Interviewer: The target is a Uma2 family endonuclease from a Planctomycetota bacterium, possibly a single domain of it. Its sequence is: MVTQAWTAERFAEEKFDLPDAGRWHELEAGELVQLEPPDTLHGTAVLNFSRELGRYLQEYREGYACYELGLIVQRRPDTVRVPAISYFASGPAFAETDAIVTETRPALVVEVPSTPLRRRGLTDRIQTYLQWGVPYVLVLDPQTRGVQFHSHTRQVLRLSESDVFATEPDWLIPGLDRPLLPGFAIAVASIYAEPEWWNPGRRR

Our starting point is this 73-residue minibinder: GLSKKLKKIVSKAAEYPSLIDDVYLFYGEVRISDPEDIRELIELLEKVLEKVDDPEQRERIQEIIDELKEELE

In silico complex, binder last:
């Protein structure tokens, strides 16, 4: 008798019954794996970036962002990667459909490598996304407090805390003939700033 | 209506403290404008507060509740 491999469908059905409600779980070639839990710096970076992206999307109104969505990057056996944020430039509004996994390629994946083990695997994860068909990958690195912007055809853009991450008009989304997040900008330092809601008595 | 995914995360947050940051992030990613959905989410979050003892986690949940209440009328 052969032990059955996990499918993405089984992962989606059983996720919230796993330890920690499936937080930090992925599939690796049909095997359920639990990643090292991130630290509080992971949450800070995701929160700050998501707030600025959300504010931008209220005005731009093209596409939508999903948090902790499972991306089915390989089938038979199934591999599911769960990046912090996925941005979809068109197509069905996954934020409105309660999707846990998808085969649809986002236009942008955002990764936050918050632990040594996650940092060691980062290069392979980026290549997996790009080879699967994600045109752009953004890395928010809490240790360096900088960002990296990856694509198939360009040198990695590396920015430090003193820089502004701003999308460029020639960062086209394949198949849509329009730029990624036109006019979006965020001060890199603000990604790692302590959220004001954590310290109510220190509000300004 | 209120997202089924968000409701599941909130319902589990009292048992899995690592989900409390997820509650705030998912709340920040969804556009909740319907007053009935806002009231439903407040009720769910208040139930989480009944079971969470950690002061920092309680403050995070309470901040969300306060923000939701400000958005009502």
């Amino acid at each position: 008798m052969v032990t059955q491999a996990w499918t993405a469908e089984r992962f989606a059905e059983e996720k919230f019954d796993l330890p920690d409600a499936g937080r930090w779980h992925e599939l690796e070639a049909g095997e359920l794996v639990q990643l090292e839990p991130p630290d509080t710096l992971h949450g800070t970076a995701v929160l700050n970036f998501s707030r600025e992206l959300g504010r931008y999307l209220q005005e731009y109104r093209e596409g939508y962002a999903c948090y902790e969505l499972g991306l089915i990057v390989q089938r038979r056996p199934d591999t599911v990667r769960v990046p912090a944020i996925s941005y979809f430039a068109s197509g069905p509004a996954f934020a409105e459909t309660d999707a846990i996994v998808t085969e649809t390629r986002p236009a942008l994946v955002v990764e936050v490598p918050s632990t040594p083990l996650r940092r060691r695997g980062l290069t392979d994860r980026i290549q997996t996304y790009l080879q699967w068909g994600v045109p752009y990958v953004l890395v928010l690195d809490p240790q360096t407090r900088g960002v990296q912007f990856h694509s198939h055809t360009r040198q990695v853009l590396r920015l430090s805390e003193s820089d502004v991450f701003a999308t460029e008009p020639d960062w086209l989304i394949p198949g849509l003939d329009r730029p990624l997040l036109p006019g979006f900008a965020i001060a890199v330092a603000s990604i790692y700033a302590e959220p004001e809601w954590w310290n109510p008595g220190r509000r300004r | 209506g209120l997202s089924k995914k968000l409701k599941k995360i909130v319902s589990k947050a009292a048992e899995y403290p690592s989900l409390i940051d997820d509650v705030y992030l998912f709340y920040g990613e969804v556009r909740i404008s319907d007053p009935e959905d806002i009231r439903e989410l407040i009720e769910l979050l208040e139930k989480v507060l009944e079971k969470v003892d950690d002061p920092e986690q309680r403050e995070r949940i309470q901040e969300i509740i306060d923000e939701l209440k400000e958005e009502l009328e």

What is the site like?

Designer: It spans helices, a short strand and several loops, mixing aromatic, aliphatic and charged side chains. All structures and outcomes here are computed, with nothing measured in an assay.

Interviewer: Each mutant edits the best binder so far, our baseline. The starting design has no reliable placement on the target, so its contacts are unknown. Is Lys4Phe + Tyr24Leu, in its first and second helices, harmful or helpful?

Designer: Neither; it is predicted to be roughly neutral. The binder still doesn't settle anywhere, so the baseline stays.

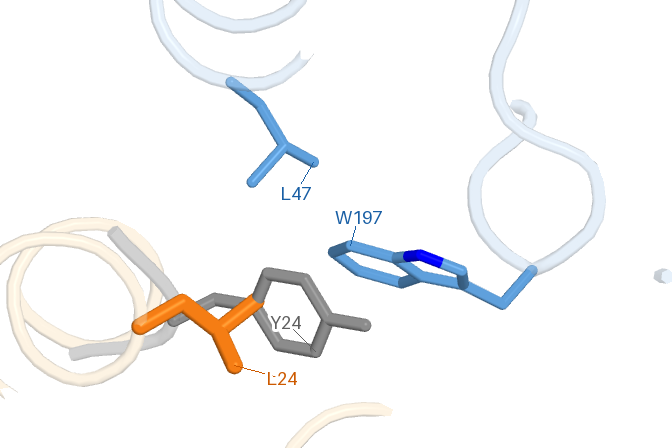
Tyr24Leu near target Leu47 and Trp197, with the old side chain gray, the new one orange and target residues blue. In every panel, a dashed line is a polar contact in that particular model; some don't hold up in repeat predictions, and the text doesn't count them.

Interviewer: Would Phe26Leu + Arg60Glu, in the second and fourth helices, outcompete the baseline?

Designer: Plausibly not; they look evenly matched in the prediction. Neither docks convincingly, and we keep the baseline.

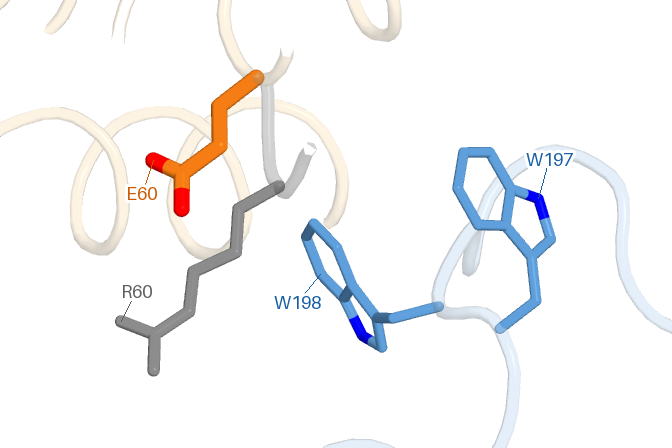
Arg60Glu near target Trp197 and Trp198.

Interviewer: Is Gly28Glu + Ile32Pro, in the second helix and the following loop, worth synthesizing for tighter binding?

Designer: Yes, likely worth it: it is predicted to bind better and becomes the baseline. The binder now docks, though neither new residue makes a lasting target contact. Glutamate may steady the helix and proline the loop, but I can't separate their effects.

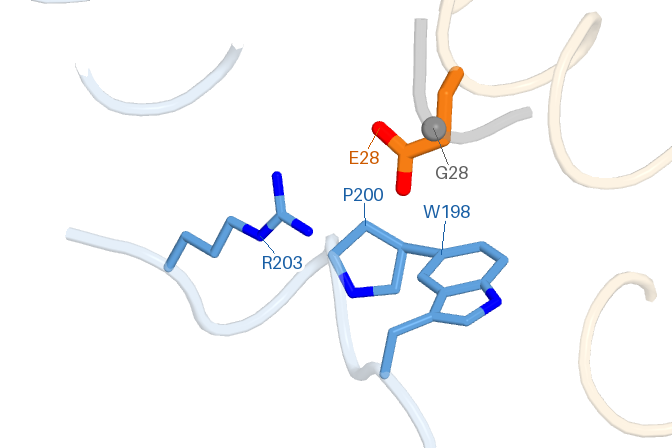
Gly28Glu near target Trp198, Pro200 and Arg203.

Interviewer: Binder Lys5, in the first helix, lies against target Asp98 and Ile100, hydrogen-bonding to Asp98 through backbone and to the backbone of Ala99. Binder Glu70, in the fourth, has no lasting contact. Does Lys5Arg + Glu70Asp push affinity up or down?

Designer: Down, in the model, so it is dropped. The docking becomes uncertain. Arginine's broader tip may not fit where lysine does, though aspartate could also weaken the last helix.

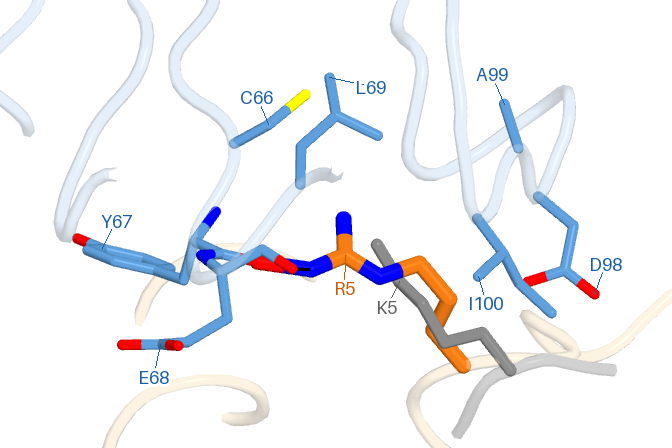
Lys5Arg near target Asp98, Ala99 and Ile100.

Interviewer: Binder Tyr16, in a loop, rests against target Asp20 and Ala21. Would Tyr16Val strengthen the grip?

Designer: No, predicted binding stays roughly where it was, as does the baseline. Valine reaches only Asp20, suggesting the ring adds little.

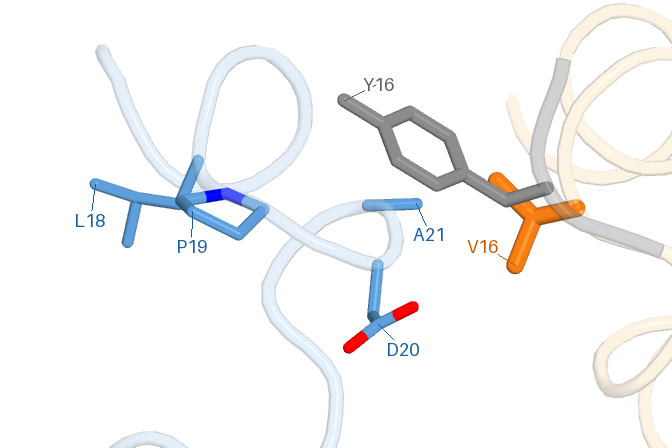
Tyr16Val near target Asp20 and Ala21.

Interviewer: Back to binder Lys5, held by the target's loop from Asp98 to Ile100. Is Lys5Tyr harmful or helpful?

Designer: Very harmful in the prediction, and discarded. The binder loses its defined position. Together with the arginine mutant, this suggests the loop wants lysine's slender chain and small hydrogen-bonding tip.

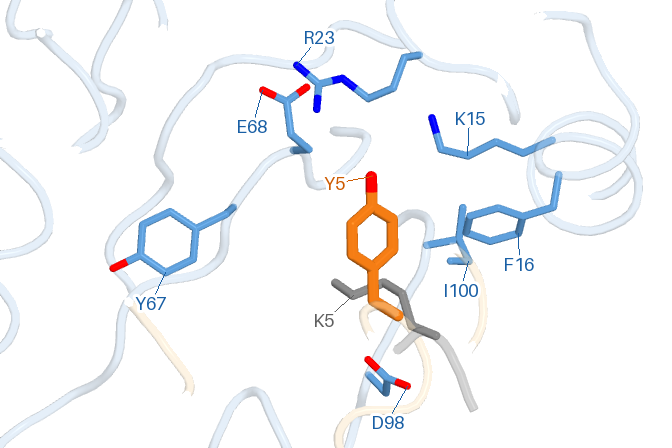
Lys5Tyr near target Asp98 and Ile100.

Interviewer: Binder Asp22, in the second helix, touches and salt-bridges target Arg23. Would Asp22Met outcompete the baseline?

Designer: Yes, the model suggests it would, and it takes over as baseline. Methionine lies along target Arg23 and Glu68. The salt bridge goes, as does a hydrogen bond from binder Ser18 to Arg23, but covering more surface without placing a negative charge near Glu68 probably compensates.

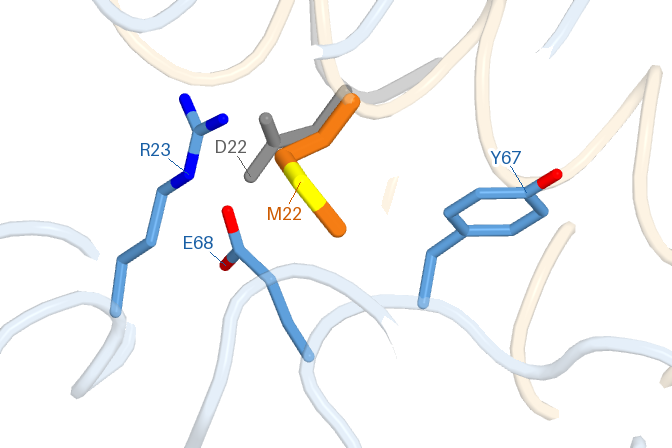
Asp22Met near target Arg23 and Glu68.

Interviewer: Binder Leu25, in the same helix, nestles against target Val46, Leu47 and Tyr67. Is Leu25Ile worth making?

Designer: No, it is predicted to bind worse, so leucine stays. Isoleucine touches the same residues, but despite new contacts elsewhere, binder Glu29 loses its hydrogen bond to the target's Tyr67 backbone, and binder Glu59 leaves target Pro200. Branching close to the backbone may nudge the helix.

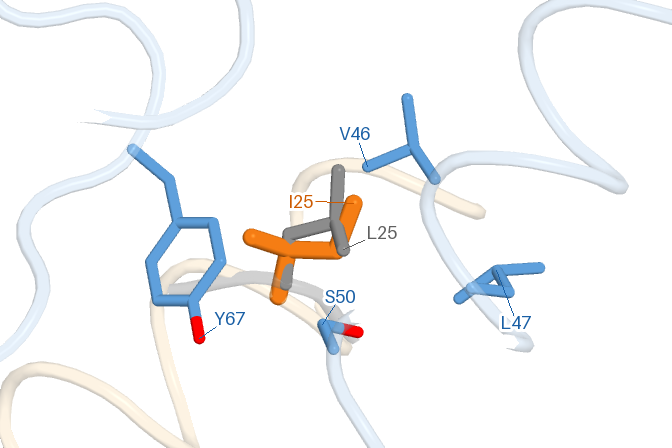
Leu25Ile near target Val46, Leu47 and Tyr67.

Interviewer: Also in that helix, Ser18 has a backbone hydrogen bond with target Arg23, while Glu29 makes the Tyr67 bond and touches target Cys66 and Tyr67. Which way does Ser18Val + Glu29Asp move affinity?

Designer: Sharply down, by prediction, and we leave it behind. No dependable docking remains. Aspartate may be too short to reach the strand, or valine may disturb the helix's start; either could be responsible.

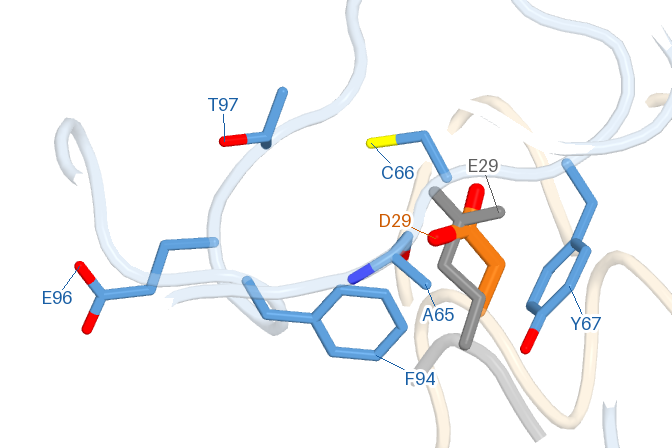
Glu29Asp near target Cys66 and Tyr67.

Interviewer: Binder Lys8, in the first helix, leans on target Phe16. Would Lys8Glu tighten the hold?

Designer: No, computed binding is about the same, so lysine stays. Glutamate also touches Phe16, suggesting that the flexible carbon chain matters more than the charge.

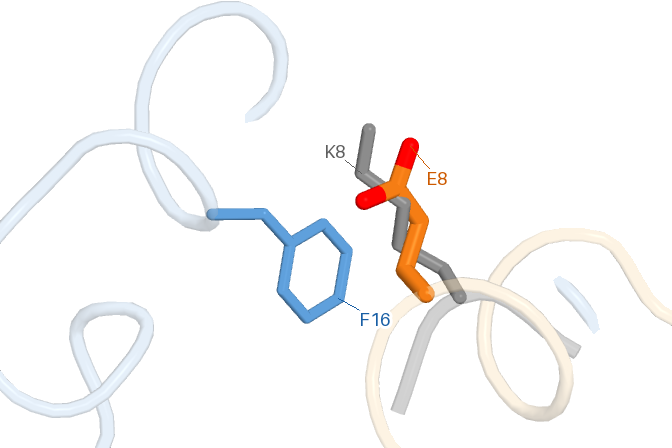
Lys8Glu near target Phe16.

Interviewer: Binder Tyr24, in the second helix, covers target Leu47 and hydrogen-bonds to Arg51. Does Tyr24Asp help or harm?

Designer: It is predicted to harm, and isn't kept. Aspartate only grazes Leu47 and loses the Arg51 bond. A short, charged side chain probably can't replace the ring's reach and nonpolar surface.

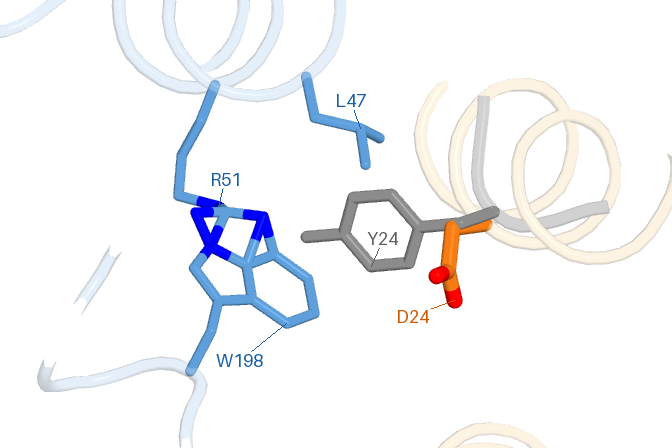
Tyr24Asp near target Leu47 and Arg51.

Interviewer: Binder Lys8 again, against target Phe16. Would Lys8Phe beat the baseline?

Designer: No, in the model it loses, so the baseline stands. The ring touches target Phe16 and Ala21, but the binder shifts. Its Lys5 loses Ile100 and the Asp98 backbone bond, and its Ile9 leaves Phe16. Rigid bulk seems to displace useful neighbors.

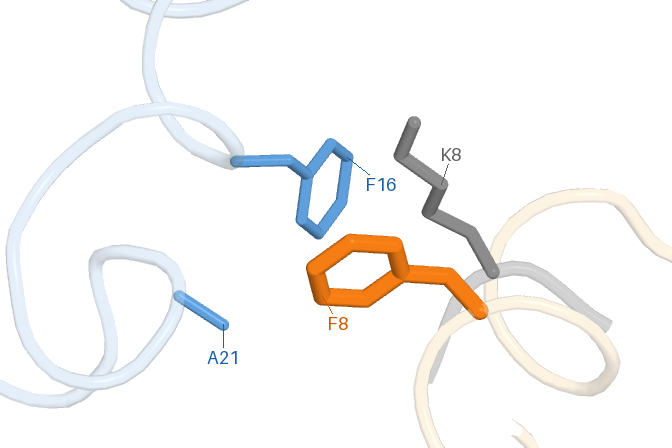
Lys8Phe near target Phe16 and Ala21.

Interviewer: Binder Glu63, in the fourth helix, sits against target Trp197. Is Glu63Phe worth synthesizing?

Designer: Yes, likely so: predicted binding is far better, making this the baseline. Phenylalanine meets both target Trp197 and Trp198, and binder Ile64 now reaches Trp198 too. An aromatic ring presumably buries those large side chains better than a carboxylate can.

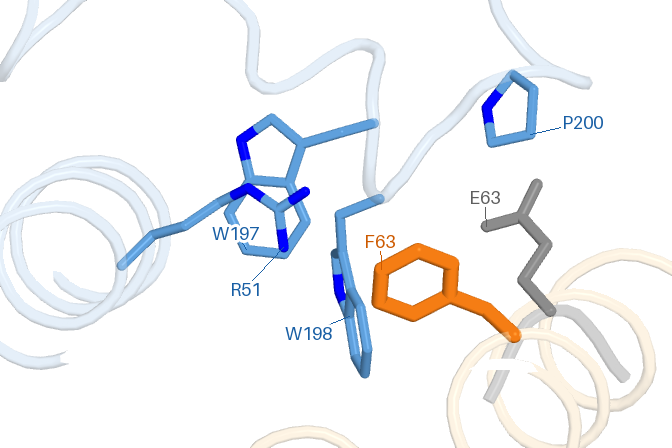
Glu63Phe near target Trp197 and Trp198.

Interviewer: Binder Asp21, in the second helix, salt-bridges target Arg23 and touches Leu47. I'd welcome your opinion on whether Asp21Tyr raises or lowers affinity.

Designer: The model has it falling steeply, so aspartate stays. The binder no longer finds a clear placement. Losing the charge pair and crowding the interface with a ring could both contribute.

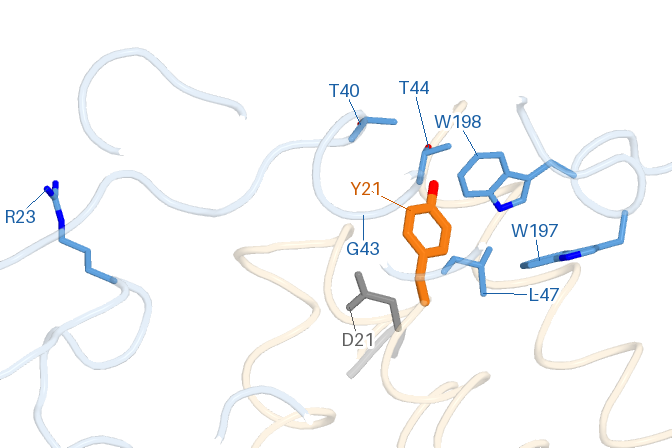
Asp21Tyr near target Arg23 and Leu47.

Interviewer: Binder Leu25 contacts target Val46, Leu47 and Tyr67, and its neighbor Phe26 just brushes Tyr67. Would Leu25Ile + Phe26Tyr strengthen the grip?

Designer: No, it weakens the predicted grip and is set aside. Isoleucine misses Val46, and tyrosine only skims target Asp98. Binder Tyr24 loses Leu47, while Glu29 loses Cys66 and its Tyr67 hydrogen bond. That bond also broke with Leu25Ile alone, so I suspect isoleucine; tyrosine's own effect is unclear.

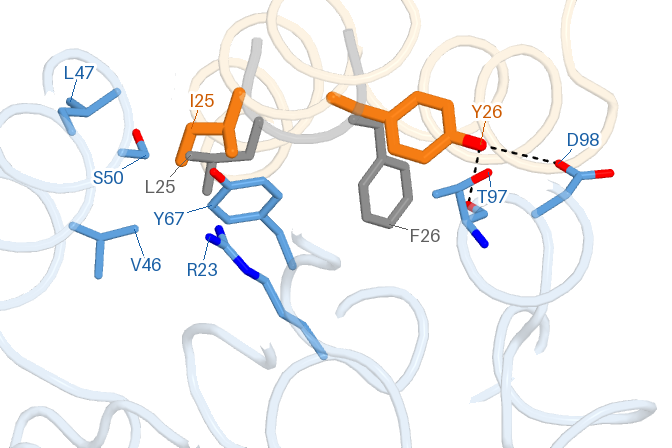
Leu25Ile + Phe26Tyr near target Val46, Leu47, Tyr67 and Asp98.

Interviewer: Binder Glu56, in the fourth helix, lies against target Arg202 in a salt bridge. Is Glu56Asn harmful or helpful?

Designer: Neither; it is computed to be roughly neutral, and glutamate stays. Asparagine hardly reaches Arg202, so that bridge seems to add little, perhaps because water competes for it.

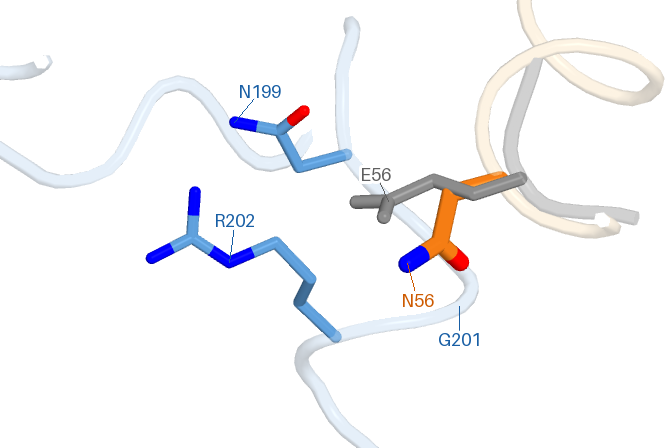
Glu56Asn near target Arg202.

Interviewer: Which design comes out best overall?

Designer: The one carrying Gly28Glu + Ile32Pro + Asp22Met + Glu63Phe. It is predicted to bind far better than the start, with a confidently modelled interface. Its sequence is: GLSKKLKKIVSKAAEYPSLIDMVYLFYEEVRPSDPEDIRELIELLEKVLEKVDDPEQRERIQFIIDELKEELE

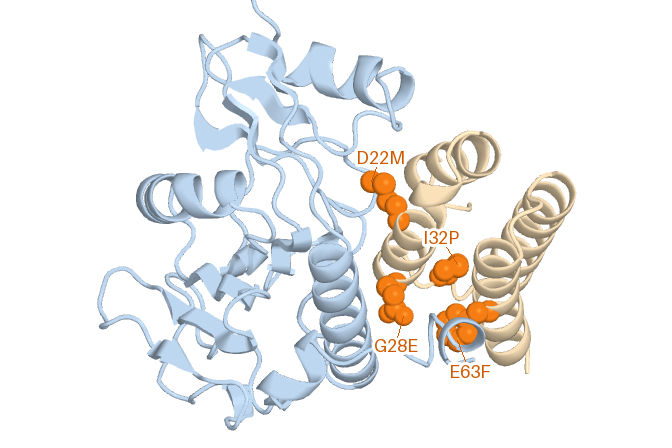
The final complex, with the target pale blue, the binder pale orange and side chains that differ from the start as orange spheres.

Interviewer: So what does this target want from a binder?

Designer: The predictions favor a second helix with Tyr24 and Leu25 covering the target's nonpolar patch around Leu47, flanked by Asp21 pairing with target Arg23, Met22 spanning Arg23 and Glu68, and Glu29 reaching the Tyr67 backbone. They also favor an aromatic ring at binder position 63 against the target's two tryptophans, and lysine at position 5 against its Asp98 loop. The Glu28 and Pro32 pair appears to help indirectly.

Binder positions 16 and 56 look tolerant, and position 8 accepts a flexible chain of either charge. The predictions argue against aromatic rings at 5, 8 and 21, aspartate at 24 and isoleucine at 25, and, less certainly, against shortening Glu29.